# Nanobody substitutions against a bacterial NAD(+) diphosphatase

Target, bacterial NAD(+) diphosphatase: MHISHENQSNWIIIQNNEILLNSNNSLPSASNIAAIAPYFQRNFNLGAYEKVEYYCAEVDENITLDNSFYFLPLRKALSLMDKNQYGLGVKAYSVINWDKNHQFCGRCGALTLHQTIAFERICTPCDLSFFPRISPSIIVLIHREDHLLMARSPHFLPGIYGLIAGFVEAGESIEEAVYREVKEEVGIRIKNLSYFGSQPWPFPDSLMIAFMAEYESGEILIDNSEIEHADWYRYDNLPGRPSMSFSIASTLLDNFISHCELRYKNK

Starting nanobody, numbered sequentially rather than by an antibody scheme: DVQLQASGGGSVQAGGSLRLSCVASQNIDSFDIMGWYRQVPGSQRERVALIDSEGTAYAGSVEGRFTISRDNAKNSIYLQMNNLKPEDSAVYYCRALNYLGYWGQGTQVTVSS

Folding the sequences together gives this model.
Amino acid sequence: MHISHENQSNWIIIQNNEILLNSNNSLPSASNIAAIAPYFQRNFNLGAYEKVEYYCAEVDENITLDNSFYFLPLRKALSLMDKNQYGLGVKAYSVINWDKNHQFCGRCGALTLHQTIAFERICTPCDLSFFPRISPSIIVLIHREDHLLMARSPHFLPGIYGLIAGFVEAGESIEEAVYREVKEEVGIRIKNLSYFGSQPWPFPDSLMIAFMAEYESGEILIDNSEIEHADWYRYDNLPGRPSMSFSIASTLLDNFISHCELRYKNK
Amino acid sequence: DVQLQASGGGSVQAGGSLRLSCVASQNIDSFDIMGWYRQVPGSQRERVALIDSEGTAYAGSVEGRFTISRDNAKNSIYLQMNNLKPEDSAVYYCRALNYLGYWGQGTQVTVSS
């Protein structure tokens, strides 16, 4: 199932981390808005994309709509969107949260003012601006020939493993964050760090910055406060993985597996 | 958004040949790996052939019969399928990988005995 990309389907309407869809799985259009607009808590013009103006709104939890509409959890909705809709969906969620979170200045408590041509709220007394928050996070696939490192935290579903990931901390570069997270969580040294790509990840406001790296040295020594288990897995015998096929983590894994098929399958 | 347009499927007698084409909407040099996958109803997609800048790889069931190739000037990859067998009948999909994974729409291959 995919989110339909119909003419005039240009509203991203959010309630409690869910997106409103027509029963035919399309985004609401201008003709739908008259019934929905009385419930708007906030709304914004997201700008034009491919000559179509896009809009977003947050609606009151008490909204009453007929059976021609339904709400889909945001994570599921985003997984069904193409690249362009995905970016607009993330932008909508980010802008809505930015507005909710910056009504008052965090320094002085004064009411902020929204600038109409940008996603900027201003505290005039403090001369401070507040923009949508973007939190950089790294994720790294660490390989050793035809094996990769996979790890799980205690809160993962049983049997589910992922890649080493973590937030960039104040004062460090993204490369420094990779080396720090790997050392802290699994105790090994890595080399030949290579940028893979990035993906906005609005759960809640991350920018995932993905890398590949090569094992250099050391024994796995887990940080039991964060990691329950970690080990080396061969590309053709991996443990269970999250079913989020649209994530950059999934693409990292697919890339590594395919690379190993090209280089190691006949060994 | 990247579009992958697969074509060249059809019906053929066992022992016959088909050539599949996949045209990308952007320069295929931007992808790390491209390939062909296939799926029969009720099964998972299986990897058939892969290609990157350095080489190719094939599933054991098709090795020696199928050849993947690329033409960067035409933004295309191809799958030459020779000595086709009934068990090769499937929907064939092309895929392109960089930090995003893209699938083409499938093309049906039917091999009758």

Every structure and every effect on binding described here is a computational prediction, not a measurement.

## CDR3 and CDR2 side chains

Q: What does Y102F, which removes a hydroxyl from the binder's CDR3, do to the starting design?

A: Computed binding stays about the same. Y102 only grazes target K83, and F102 keeps no steady contact, so the hydroxyl appears to contribute little. The starting design remains the current lead.

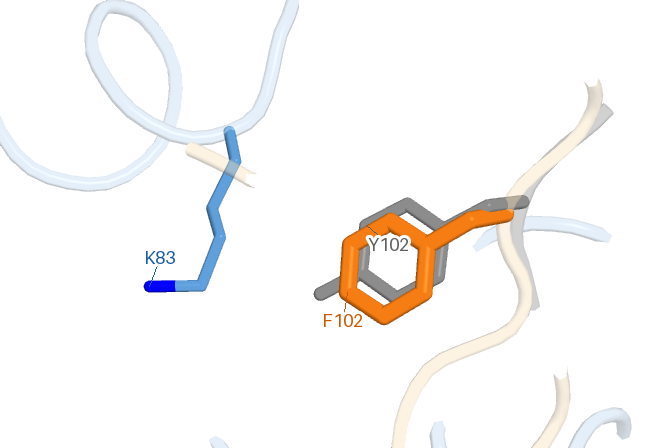
Y102F beside target K83, with the old side chain in gray, the new one in orange and the target in blue. Only one of the repeated predictions is pictured each time, with dashes for its possible hydrogen bonds; a bond that most other predictions lack is treated as absent in the text.

Q: How does Y99W, a larger aromatic ring in CDR3, fare?

A: It comes out behind in the prediction and is dropped. Like Y99, W99 rests against target strand residues F196 and G197, but binder L50 loses its packing with target E261. The bulkier ring may shift how the nanobody sits.

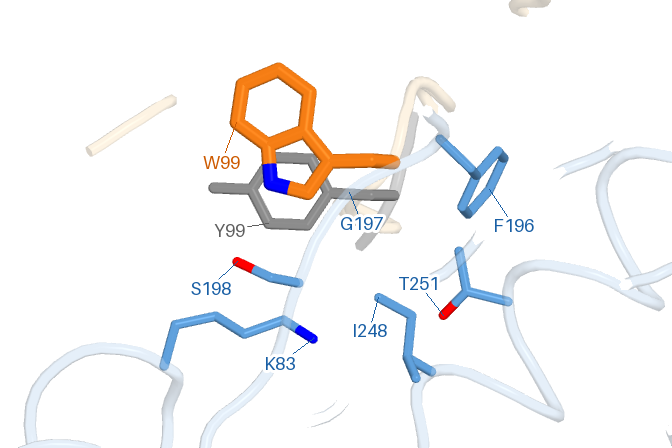
Y99W among target residues including F196, G197 and S198.

Q: What follows from E54I, which trades an acid in CDR2 for a hydrophobic side chain?

A: The prediction is essentially unchanged, and the current lead stays. E54 packs against target R263 and forms a salt bridge with it, whereas I54 hardly reaches it. This bridge seems dispensable, perhaps because binder D52 also pairs with that arginine.

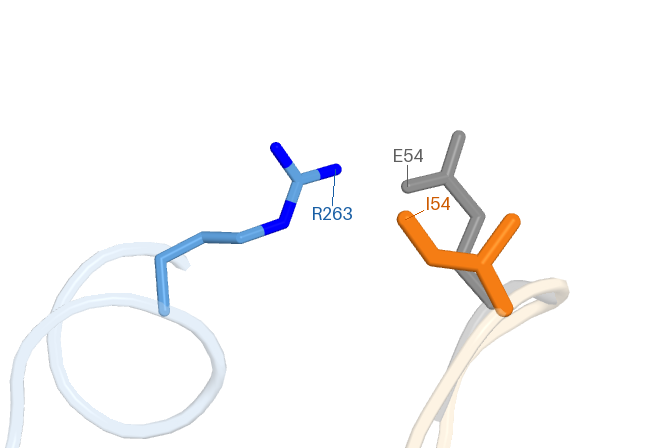
E54I beside target R263.

Q: What happens with Y99K, which puts a flexible, positive side chain in CDR3?

A: Computed binding goes down sharply, so Y99 stays. The tyrosine lies against target F196 and G197, while the lysine variant cannot be placed reliably on the target. A flat ring probably suits this nonpolar patch far better than a charged chain.

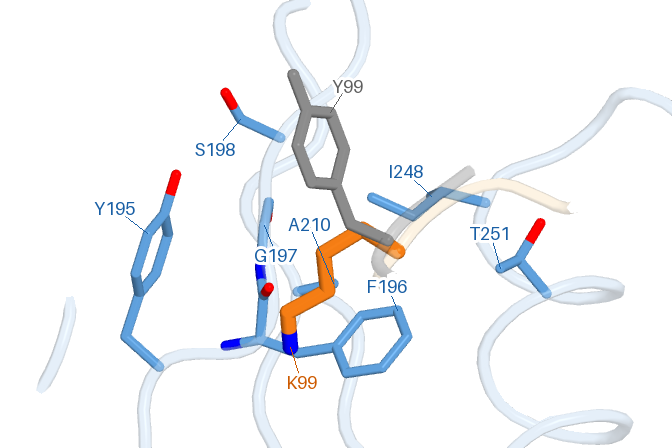
Y99K laid onto the earlier design's pose, near target F196, G197 and I248.

## CDR1 and CDR2 along the target's C-terminal region

Q: How does I33P, a proline in CDR1, compare with the current lead?

A: It is predicted to bind more weakly and is not kept. P33 touches the same target residues as I33, namely S258, H259 and L262. Binder L97 even gains a backbone hydrogen bond to target N255, and binder Y102 settles against target K83. These contacts do not explain the loss, though proline's rigid backbone could play a part.

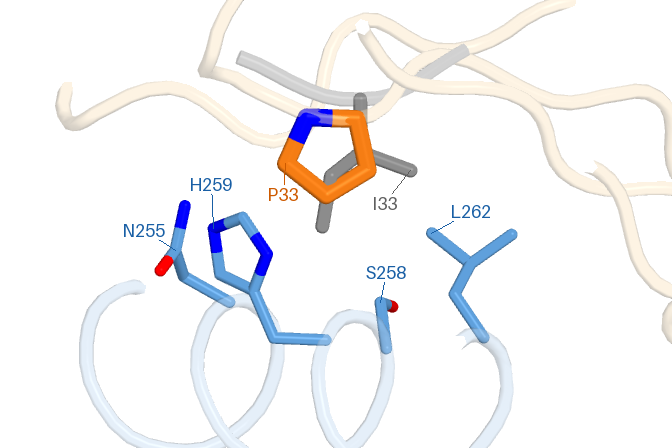
I33P with target N255, S258, H259 and L262.

Q: What is the effect of Y58D, from a ring to a short acid in CDR2?

A: It is predicted to destabilize the complex, so Y58 stays. The backbone hydrogen bond from Y58 to target K265 gives way to glancing contacts with target E261, L262 and K267. Binder I33 and A57 also lose their packing on target L262, as does binder E54 on target R263. The tyrosine may help hold this region in position.

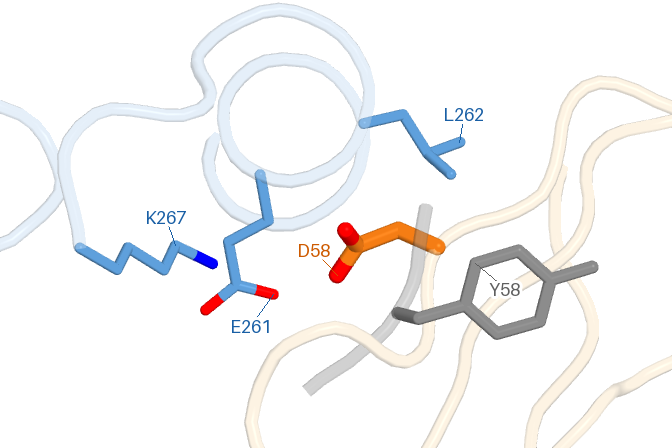
Y58D with target E261, L262 and K267.

Q: How does the complex respond to D52Q, a longer, neutral side chain in CDR2?

A: The variant falls far behind in the prediction and is discarded. D52 sits against target L262 and forms a salt bridge with target R263; with glutamine, no dependable binding arrangement emerges. Set beside E54I, this suggests that D52 is the more important of the two acids.

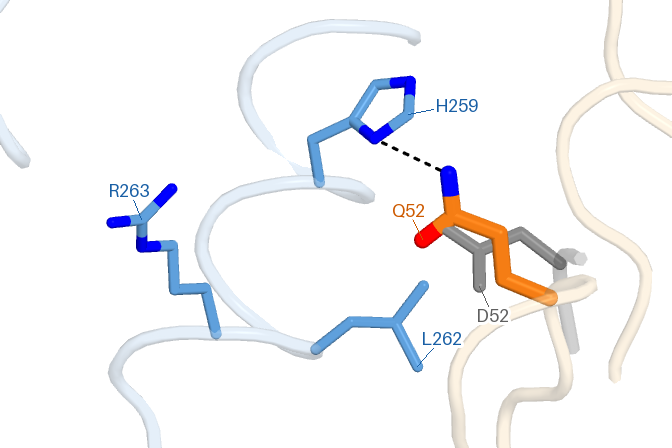
D52Q with target H259, L262 and R263.

Q: What does shortening a CDR1 side chain by one carbon, I33V, do?

A: Computed binding goes up, and this variant becomes the current lead. I33 contacts target S258, H259 and L262, while V33 here packs only against S258, so added contact cannot explain the gain. Valine may fit more comfortably against the helix while keeping the branched shape and backbone NH that proline lacks.

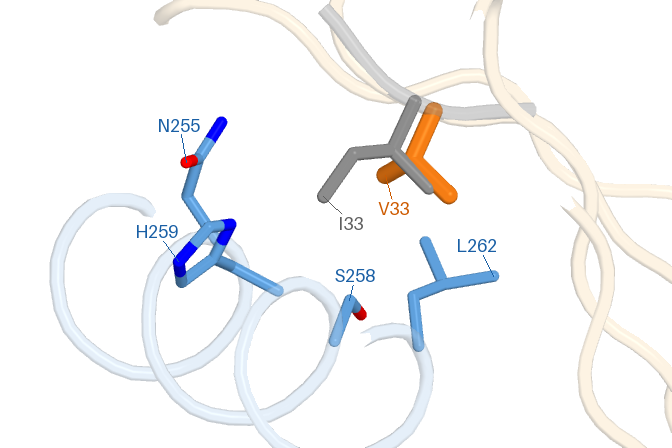
I33V with target N255, S258, H259 and L262.

## The strand patch and the flank of CDR2

Q: With V33 in place, how does Y99W in CDR3 fare?

A: It is again predicted to bind more weakly, and is set aside. Both rings lie against target F196 and G197. Binder framework residue D1 is no longer near the like-charged target D82, which should if anything help. The contacts leave the result unexplained, but tyrosine is now favored over tryptophan in two backgrounds.

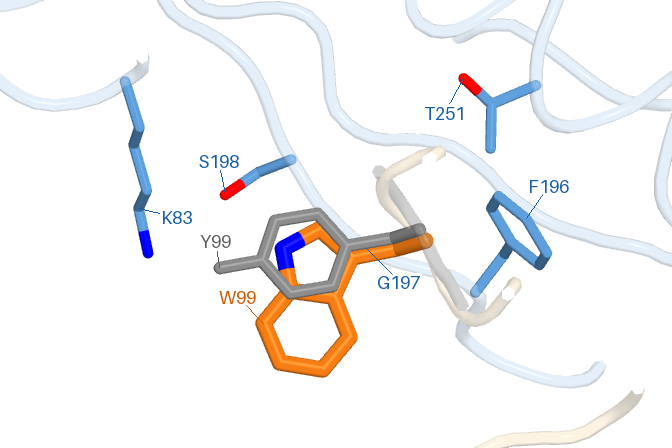
Y99W with target K83, F196, G197, S198 and T251.

Q: What results from combining T56R in CDR2 with Y99A in CDR3?

A: The pair is predicted to destabilize the complex severely, and neither substitution is kept. In the current lead, T56 skims target L262 and Y99 covers target F196 and G197; the variant has no trustworthy placement. Losing the ring is a plausible cause, given Y99K, but the new arginine's effect cannot be separated from it.

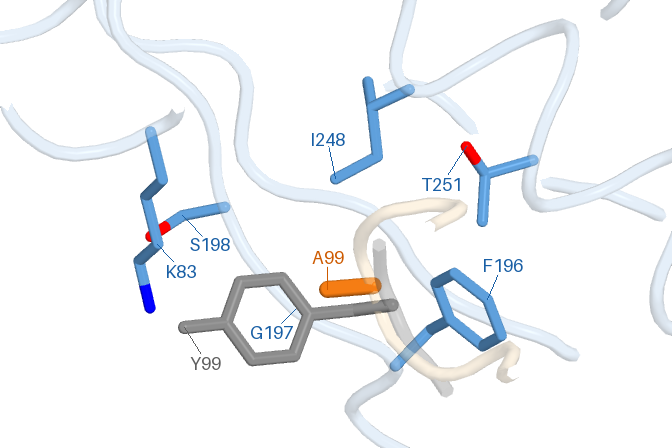
Y99A among target residues including F196, G197 and I248.

Q: What comes of adding a hydroxyl in CDR2 through A59S?

A: The variant comes out level in the prediction, leaving the current lead in place. Alanine and serine both just brush target K265, so the hydroxyl seems to find no useful partner.

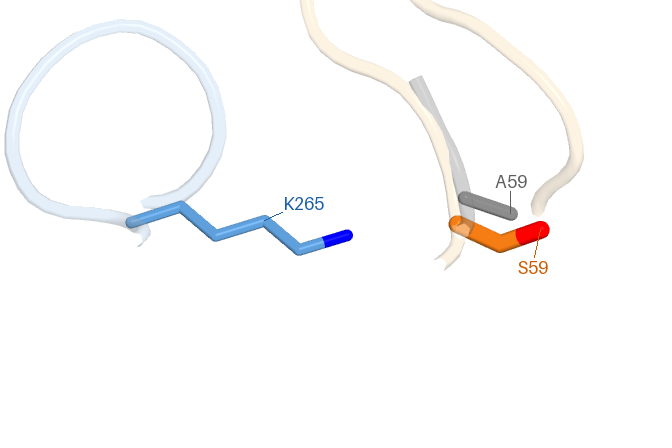
A59S beside target K265.

## Around target D254 and R263

Q: How does R95L, an uncharged side chain at the base of CDR3, compare?

A: It is predicted to bind far more weakly, so R95 stays. The arginine both packs against target D254 and forms a salt bridge with it, whereas the leucine variant finds no convincing position. Leucine cannot pair with that acid, which probably accounts for the drop.

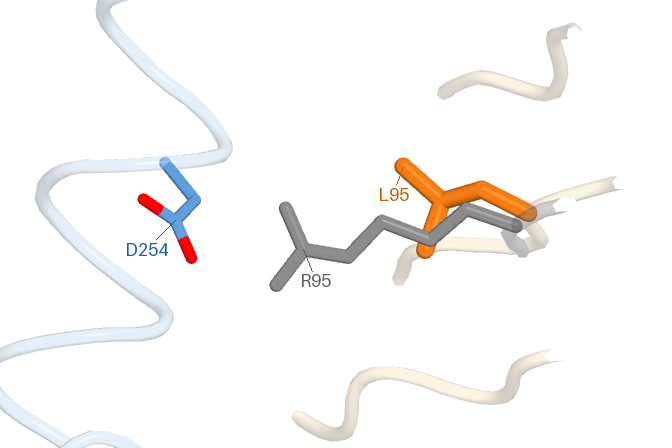
R95L beside target D254.

Q: What happens when G55R and A57V enlarge two small CDR2 residues together?

A: Computed binding goes down, and both are left out. G55 scarcely meets target L262, while R55 packs against L262 and R263. V57 keeps alanine's contact with target L262 and adds E261 and K265. Binder V33 also gains packing on target H259, and binder T56 a backbone hydrogen bond to target N266.

However, binder D52 and E54 both lose their salt bridges to target R263, and E54 loses its packing there too. The added bulk or positive charge may disrupt pairings worth more than the new contacts, though neither substitution is tested alone.

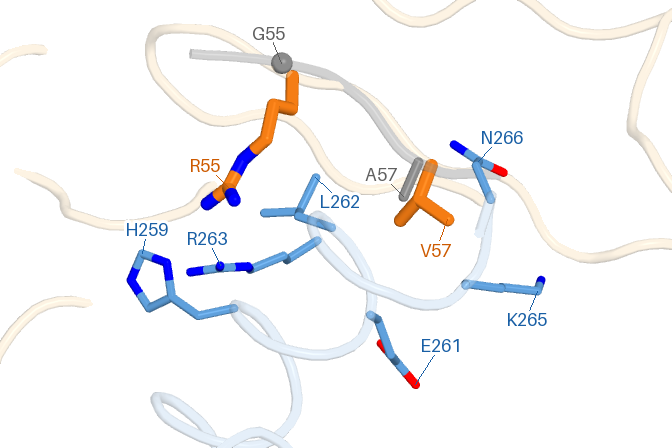
G55R and A57V among target residues including E261, L262, R263 and K265.

Q: What does an aromatic ring at the base of CDR3, R95F, do?

A: The variant comes out far behind in the prediction and is dropped. R95 engages target D254 through packing and charge, but with F95 the binding position is uncertain. As neither leucine nor phenylalanine can stand in, arginine's charge and hydrogen bonding probably matter more than its bulk.

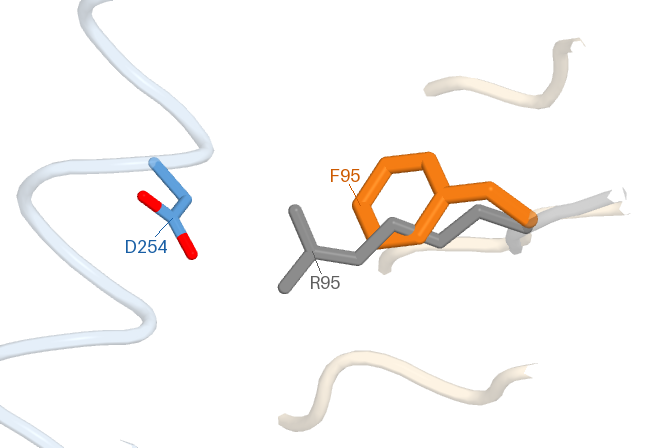
R95F laid onto the earlier design's pose, beside target D254.

## CDR1 and CDR3 near target N255 and K83

Q: How does D32N, from an acid to its amide in CDR1, fare?

A: It is predicted to bind more tightly, and joins V33 in the current lead. N32 keeps the hydrogen bond that D32 makes to target N255, though not the packing, and binder N98 gains a backbone hydrogen bond to the same residue. A neutral amide, able both to donate and to accept hydrogen bonds, may suit this small network better.

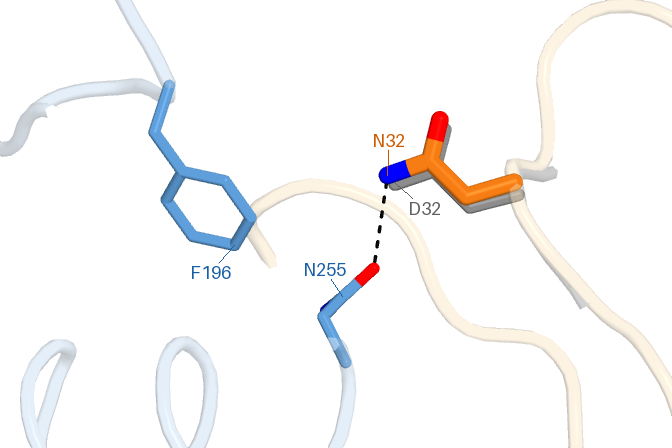
D32N with target F196 and N255.

Q: What is the effect of N98Y, a large ring in CDR3?

A: Computed binding goes down steeply, so N98 stays. The asparagine makes a backbone hydrogen bond to target N255, while the tyrosine variant cannot be positioned with confidence. Such a bond depends on loop shape, which the ring may distort or crowd.

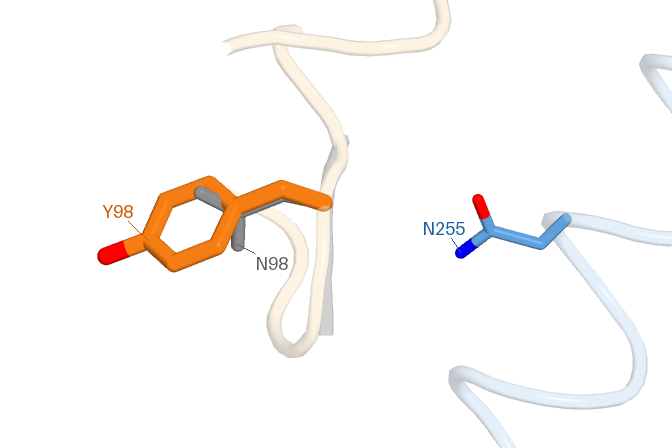
N98Y laid onto the earlier design's pose, beside target N255.

Q: What follows when L100R and G101D put opposite charges side by side in CDR3?

A: Together they are predicted to stabilize the complex, and both enter the current lead. R100 packs against target K83 as L100 does, but brings two positive charges close. G101 only grazes target T251, whereas D101 sits near the equally negative target D254. These contacts do not explain the gain. The new charges might offset each other or shape the loop, and neither substitution can be credited alone.

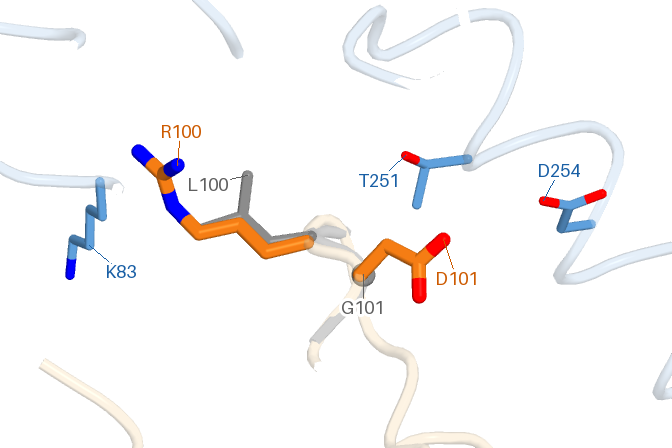
L100R and G101D with target K83, T251 and D254.

## The whole interface

The best design overall carries D32N, I33V, L100R and G101D, and comes out far ahead of the starting nanobody in the prediction, with a confidently modelled interface.

Its sequence: DVQLQASGGGSVQAGGSLRLSCVASQNIDSFNVMGWYRQVPGSQRERVALIDSEGTAYAGSVEGRFTISRDNAKNSIYLQMNNLKPEDSAVYYCRALNYRDYWGQGTQVTVSS

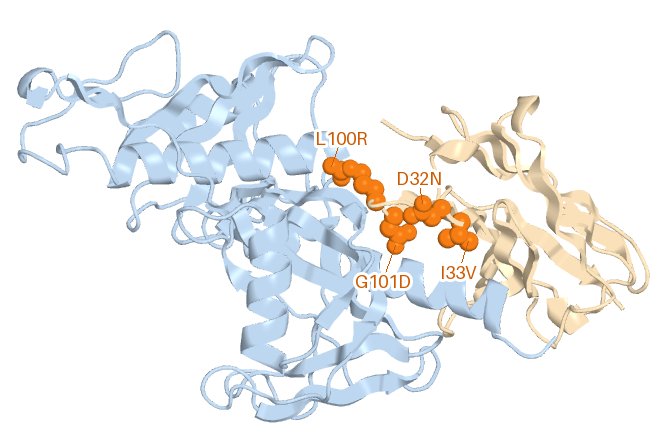
The final complex, with the target in pale blue, the binder in pale orange and the side chains that differ from the start as orange spheres.

The predictions favor a binder that meets the target's C-terminal helical region with two charged anchors: R95 for target D254 and D52 for target R263. They also favor tyrosine at binder position 99, over target F196 and G197. Near target N255 they prefer asparagine at binder positions 32 and 98, and against target S258 a compact valine at binder position 33.

Binder L50 and A57 add packing on target L262, and framework R47 pairs with target E261, although no variant isolates their contributions. Binder R100 and D101 are favored as a pair despite the like charges nearby, while positions 54, 59 and 102 tolerate the substitutions tried.

The predictions argue against neutralizing either anchor, replacing Y99 with a larger ring or a charge, and placing proline at binder position 33, aspartate at 58 or tyrosine at 98. They also disfavor extra CDR2 packing that comes at the cost of the salt bridges to target R263.